Target, a MerR family transcriptional regulator from Pseudomonadota: MPRYTLDQLESLTGLPRRTLRYYMQIGLVDRPIGETRAAYYTDRHLEQFLRVRRLSEEGVSLERIRNLMAGGDSPVPLAPARPGAVRVLSHVHVAPGLELQVDPEQARLSPAQLRHFVQEVINLLEKNLEHH

Starting binder, a nanobody of 123 residues: QVQLVESGGGLVQAGGSLRLSCAASESFRNILAFGWFRQAPGPEREFVATINLERNTTYYRNSVKGRFTISRDNAKNTVYLQMNNMKPEDTAVYYCAAVGLDLSGGGLYYLYWGQGTQVTVSS

A model of the two together, with the target as the first chain:
């Protein structure tokens, strides 16, 4: 995976260097990896900058963006919450960054019903994107 | 889905020139930036060049400055990498990257990669 410099992030995100540093200073984006001269950024940093940029463009206040970024904003499903619990979950891919978790032991839907539900979720997402 | 398709790779003699192209699919609106990266045999994909479409600014890896030029065609959603005075150390798989708004991805900005195109510089 690439290692980015701040200049490369400025180019890829379209955010001025001052803005990139400000977002890191106030904790919206993680600090770089490594020492000052060896410091570098990853795809995770790039994703964080781009997410903050998009939320800001949509008119979300920085205070609310901070809460959203701090809320465990991970695209990867979290481990089960209870200590010692073992669960087997299905992950249904809807779109990049969007997955449905289905508990097969708790699901009351047939496979056909689940596929239909997933398709309706996909259609709803596409409809919302077309109106942006 | 967003797709990036590279073309223009191939074999070239040292000192020669090659032009890479990368076409982004029509679903990829509001592209902020394109980039070119490369991977020789080894673990890491290294930065080559970027162009930011909002500011019309470019950045280059030092070892390619003055030899490589990144440019774009606004009408075609396409970015180019003109590679002149090529050297054996430029041999790599070249990857296009783009950042932009992906409507199928929840209306968010994403970084996407092409599949790569081989560039080989013979001595």
């Amino acid at each position: 995976m690439p290692r980015y410099t701040l200049d490369q992030l400025e180019s890829l995100t379209g955010l001025p260097r001052r803005t990139l540093r400000y977002y890191m200073q106030i904790g919206l984006v993680d600090r770089p990896i490594g020492e000052t001269r060896a410091a570098y950024y990853t795809d995770r940093h790039l994703e964080q900058f781009l997410r903050v940029r998009r939320l800001s463009e949509e008119g979300v206040s920085l205070e609310r963006i901070r809460n959203l970024m701090a809320g465990g904003d991970s695209p990867v499903p979290l481990a089960p919450a209870r200590p010692g619990a073992v669960r087997v979950l299905s992950h249904v891919h809807v779109a990049p960054g969007l997955e449905l978790q289905v508990d097969p032991e708790q699901a009351r839907l047939s496979p056909a019903q689940l596929r239909h539900f997933v398709q309706e979720v996909i259609n709803l997402l596409e409809k919302n994107l077309e109106h942006h | 889905q967003v797709q990036l398709v590279e073309s223009g790779g191939g074999l070239v003699q040292a000192g020669g020139s090659l032009r890479l192209s990368c076409a982004a699919s029509e679903s990829f609106r509001n592209i902020l930036a394109f980039g070119w990266f490369r991977q020789a045999p080894g673990p890491e994909r290294e930065f080559v060049a970027t162009i930011n479409l909002e500011r019309n600014t470019t950045y280059y890896r030092n070892s390619v400055k003055g030899r490589f030029t990144i440019s774009r065609d606004n009408a075609k959603n396409t970015v180019y990498l003109q590679m002149n005075n090529m050297k054996p150390e430029d041999t790599a798989v070249y990857y296009c990257a783009a950042v932009g708004l992906d409507l199928s991805g929840g209306g968010l900005y994403y970084l996407y990669w092409g599949q790569g195109t081989q560039v080989t510089v013979s001595s």

The site comprises helical target residues, among them D7, Q8, S11, L12, L46, L50, R53, R54 and E57, and loop residues including M1 to Y4 and G14. Numbering is sequential along each chain and follows no antibody scheme. Every structure and effect described here is computed, and none has been measured. Each mutant is built on the current lead, initially the starting binder, and compared with it.

For I51R, Y109L, Y110V and L111M together, the predicted change in binding is a large decrease. No reliable complex emerges. In the lead's CDR3, Y109 lies against target L50, R53, R54 and E57 and hydrogen bonds to E57, while L111 touches target L46. Leucine cannot supply that bond, but with changes also at the peripheral binder positions 51 and 110, the cause is unresolved.

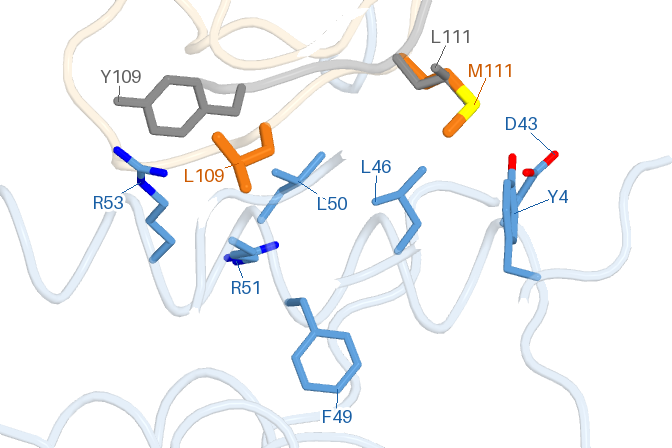
Y109L and L111M overlaid on the lead's pose near target L46, L50 and R53, with old side chains gray, new ones orange and target residues blue. Dashes in these pictures mark polar contacts in a single prediction; some don't hold up in repeat predictions, and the text doesn't count them.

According to the model, R55F, D102Y, Y109W and Y112L likely diminish binding greatly. The mutant's placement is uncertain. In CDR2, R55 forms a salt bridge with target E10 and a hydrogen bond to the backbone of target G14, both impossible for phenylalanine. Tryptophan may also be too bulky at 109. Binder D102 and Y112 have no consistent contacts to lose.

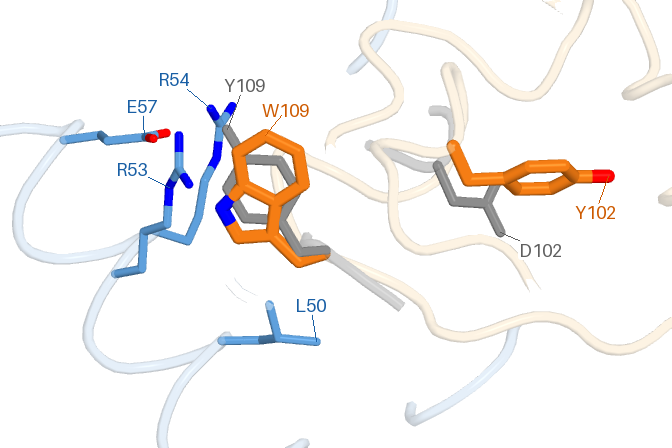
Y109W and D102Y overlaid on the lead's pose, with target L50, R53, R54 and E57.

Introducing L32F, R55Y, L108A and Y109H sharply lowers predicted affinity. The model finds no convincing arrangement. Binder L32, in CDR1, rests on target R53, and L108 only grazes target R54. The mutant resizes both while removing the charge at 55 and shrinking the ring at 109, so no single mutation can be blamed.

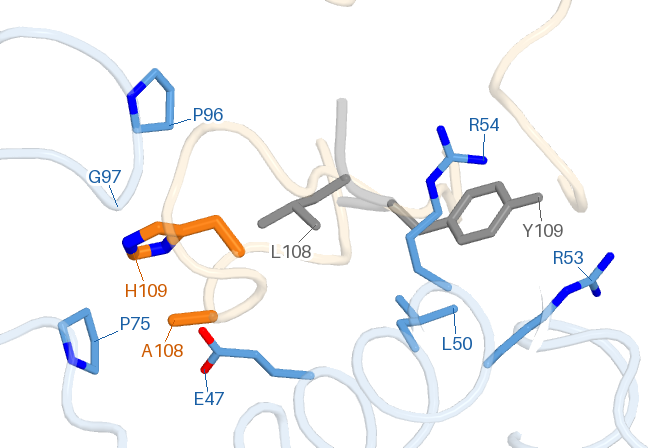
Y109H and L108A overlaid on the lead's pose, with target residues including L50, R53, R54 and P75.

The computed effect of L32V, I51P, E54R and G107D is a steep decline in binding. No dependable pose remains. Binder E54 pairs with target R53, so arginine here would replace attraction with repulsion. Binder G107 hydrogen bonds to target R54 through its backbone, whose shape may depend on glycine, and proline at 51 could distort CDR2. Any of these may contribute.

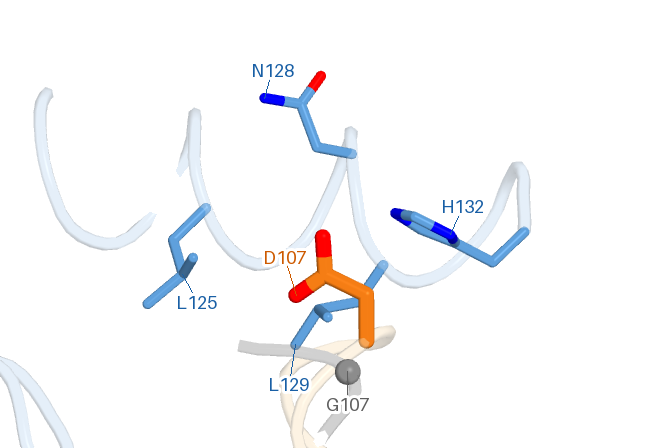
G107D overlaid on the lead's pose, with target L125, N128, L129 and H132.

The model indicates that R55E alone likely weakens binding severely. The complex is no longer well defined. The lead's arginine reaches target E10, G14 and P16, whereas glutamate is shorter, cannot donate the hydrogen bond to G14 and would repel E10. Losing the arginine may likewise have hurt the mutants carrying R55F and R55Y.

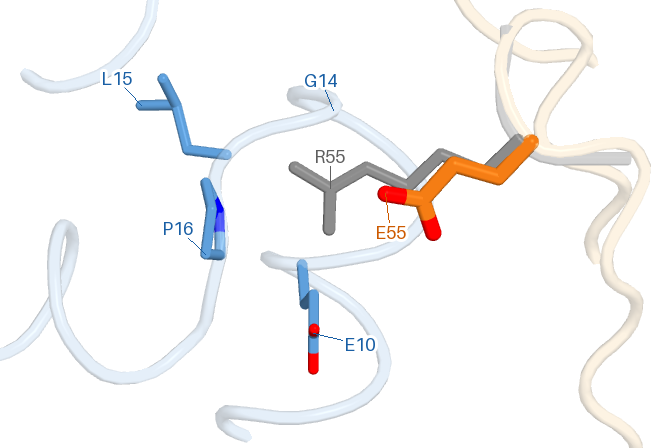
R55E with target E10, G14, L15 and P16.

Placing E54Q, L108A, Y109V and Y112Q in the binder greatly reduces its expected affinity. The mutant cannot be docked with confidence. Glutamine at 54 gives up the salt bridge to target R53, and valine at 109 lacks tyrosine's reach and hydroxyl group. Both are plausible costs, although neither is isolated.

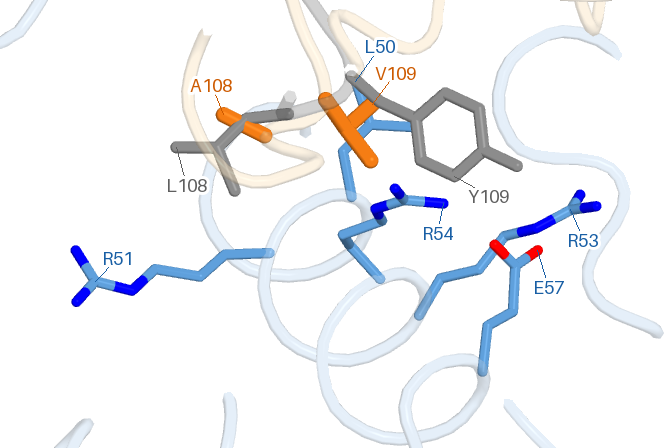
Y109V and L108A overlaid on the lead's pose, with target L50, R51, R53, R54 and E57.

For L32M with L111D, the prediction is a large loss of binding. The binder's position becomes uncertain. Methionine keeps a nonpolar side chain where L32 meets target R53, but aspartate puts a charge where L111 meets the hydrophobic target L46. The latter seems the harsher change, an inference from chemistry alone.

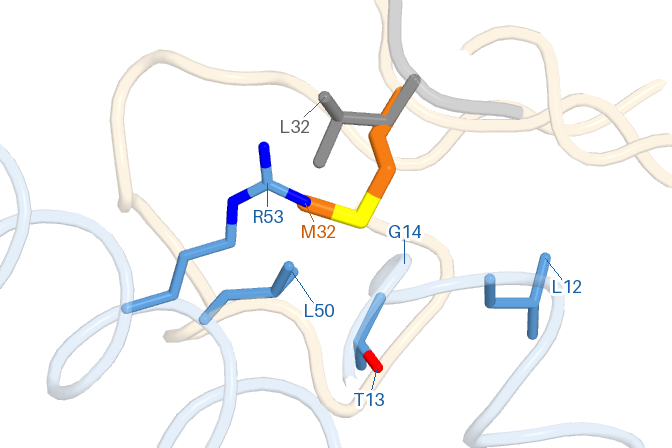
L32M overlaid on the lead's pose, with target L12, T13, G14, L50 and R53.

In the model, N52D likely diminishes binding substantially. No trustworthy pose is obtained. N52, in CDR2, sits against target S11 and hydrogen bonds to its backbone. Aspartate has nearly the same shape but lacks the amide donor and brings a negative charge near target E10, either of which could explain the loss.

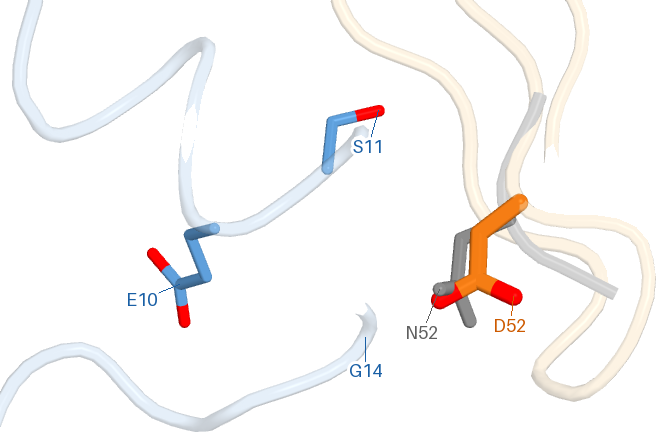
N52D with target E10, S11 and G14.

Introducing G105R raises the binder's predicted affinity. Neither glycine nor arginine at this CDR3 position touches the target consistently, so the contacts do not explain the gain. This mutant becomes the current lead.

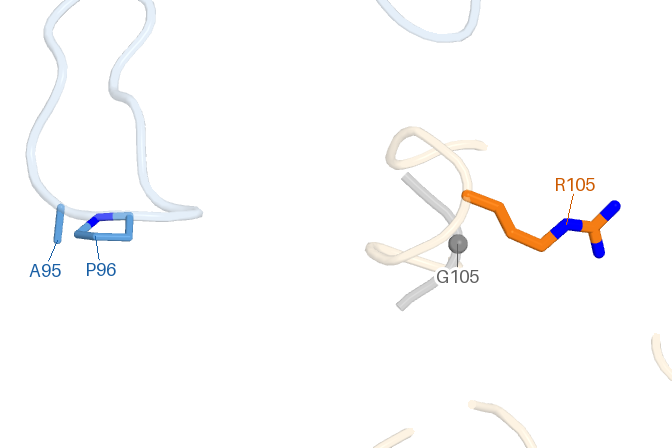
G105R with target A95 and P96.

The predicted change for L101H is a decrease in binding. Both residues lie against target R54, so the CDR3 contact survives. A polar imidazole may suit the aliphatic stretch of that arginine less well than leucine does. The lead keeps L101.

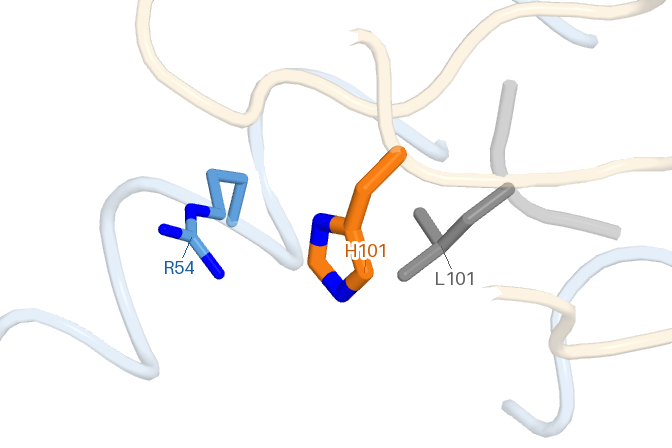
L101H with target R54.

The model suggests that Y59K with L108M likely enhances binding. In CDR2, Y59 touches target D7 and Q8, while lysine touches D7 and S11, with no salt bridge seen. In CDR3, the longer, flexible methionine settles against target R54, which leucine only brushed. Binder N52 also regains packing on target S11. The contributions cannot be separated, and both mutations enter the current lead.

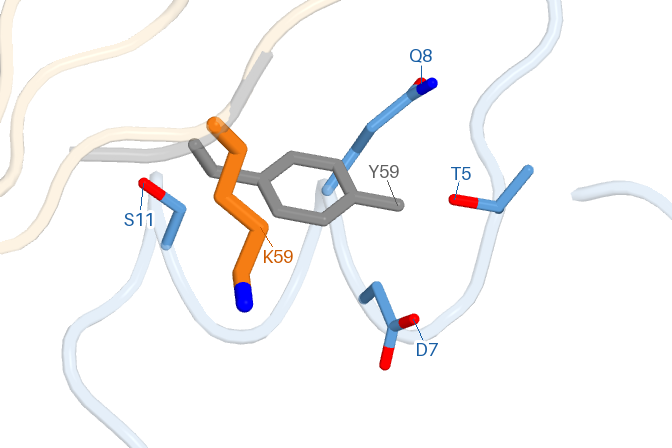
Y59K with target T5, D7, Q8 and S11.

Introducing A33S leaves predicted affinity essentially unchanged. Serine preserves this CDR1 position's contact with target L12 and adds a hydrogen bond to its backbone. The cost of stripping water from the hydroxyl may offset the new bond. The lead retains alanine.

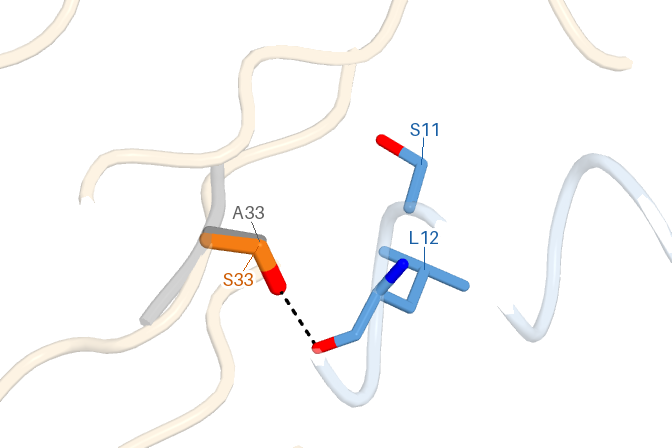
A33S with target S11 and L12.

For T50P, I51L, E54D and Y109L, the computed change is a large drop in binding. The model settles on no clear pose. Binder T50 hydrogen bonds to target S11 and touches L12, and proline removes its hydroxyl while constraining the backbone. Aspartate at 54 keeps the charge but may fall short of target R53, and the ring at 109 is lost as well. Their individual effects are unknown.

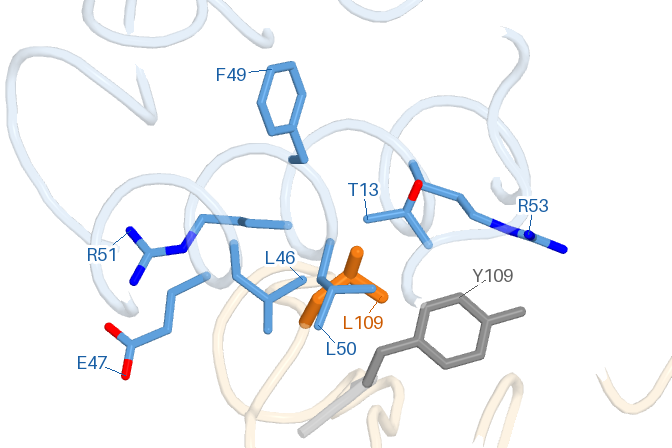
Y109L overlaid on the lead's pose, with target residues including L46, L50 and R53.

By the model's account, F34I, K59Y, V99I and G100A together likely strengthen binding. In CDR3, V99 contacts target L12 and L50, and the larger isoleucine also reaches L46, plausibly filling this hydrophobic patch better. The restored Y59 spans target D7, Q8 and S11, while binder positions 34 and 100 make no lasting contact before or after.

Elsewhere, binder M108 gains packing on target P75, and R55 on target G14. Binder Y109 stops packing on target R53 and E57, N52 stops packing on target S11, and binder E54 comes close to the like-charged target E57. No mutation can be credited alone, and all four pass into the current lead.

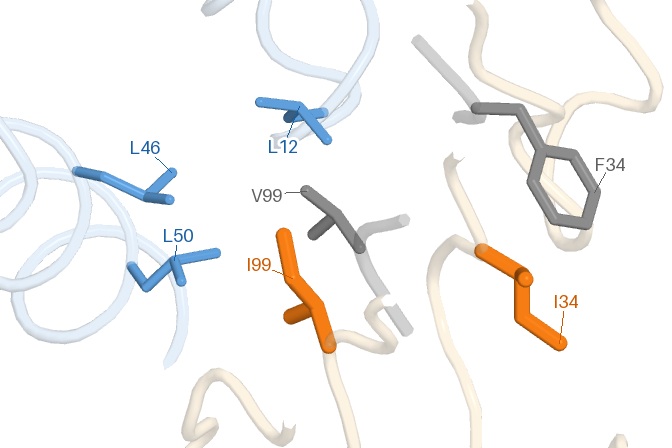
V99I and F34I with target L12, L46 and L50.

Introducing I99Y and M108V greatly decreases the expected affinity. The pose cannot be assigned reliably. A large ring with a hydroxyl may not fit among target L12, L46 and L50, where isoleucine sits, and valine may be too short to reach target R54 and P75 as methionine does. Neither mutation is kept.

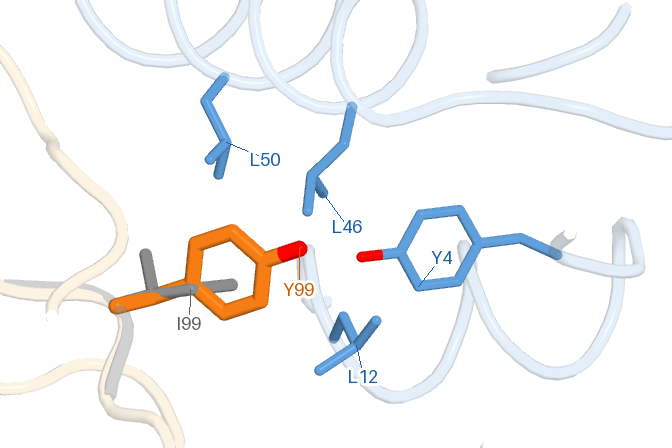
I99Y overlaid on the lead's pose, with target Y4, L12, L46 and L50.

The best design overall carries F34I, V99I, G100A, G105R and L108M, with position 59 back at its original tyrosine. It has a confidently modelled interface and is predicted to bind far better than the starting binder.

Final sequence: QVQLVESGGGLVQAGGSLRLSCAASESFRNILAIGWFRQAPGPEREFVATINLERNTTYYRNSVKGRFTISRDNAKNTVYLQMNNMKPEDTAVYYCAAIALDLSRGGMYYLYWGQGTQVTVSS

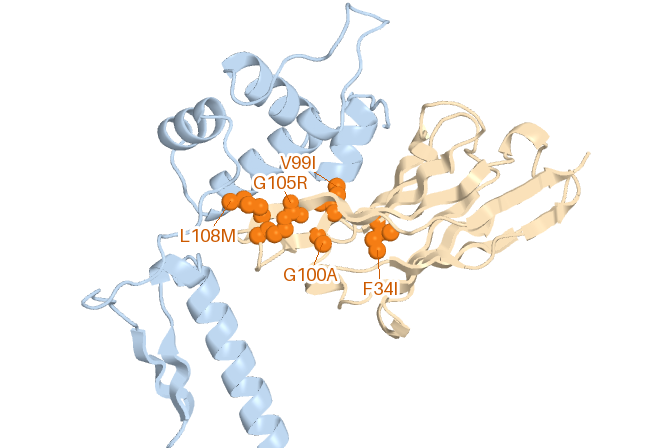
The final complex, with the target pale blue, the binder pale orange and side chains that differ from the start shown as orange spheres.

Against this target, the predictions favor a medium-sized aliphatic residue at binder position 99, facing target L12, L46 and L50, with small A33 alongside target L12. Around target R54 they favor the nonpolar L101 and M108, together with Y109 and the backbone hydrogen bond from G107. Every mutant replacing Y109 fares much worse, although all carry other mutations. Binder L32 and E54 meet target R53, while the unvaried framework residues F37, E44, F47 and W113 cover target P2, R3, Y4 and Q8.

The clearest preferences lie in CDR2: asparagine at 52 for the backbone of target S11, and arginine at 55 for the backbone of target G14, although its salt bridge to target E10 is absent from the final model. Binder T50 and Y59 complete the contacts around target S11. Arginine at binder position 105 is also favored, for reasons the contacts leave open.

The predictions argue against acidic replacements at binder positions 52 and 55 and against histidine at 101. Less certainly, because the evidence comes from combined mutations, they disfavor proline in CDR2, a positive charge at 54, aspartate at 111 and a bulky aromatic residue at 99.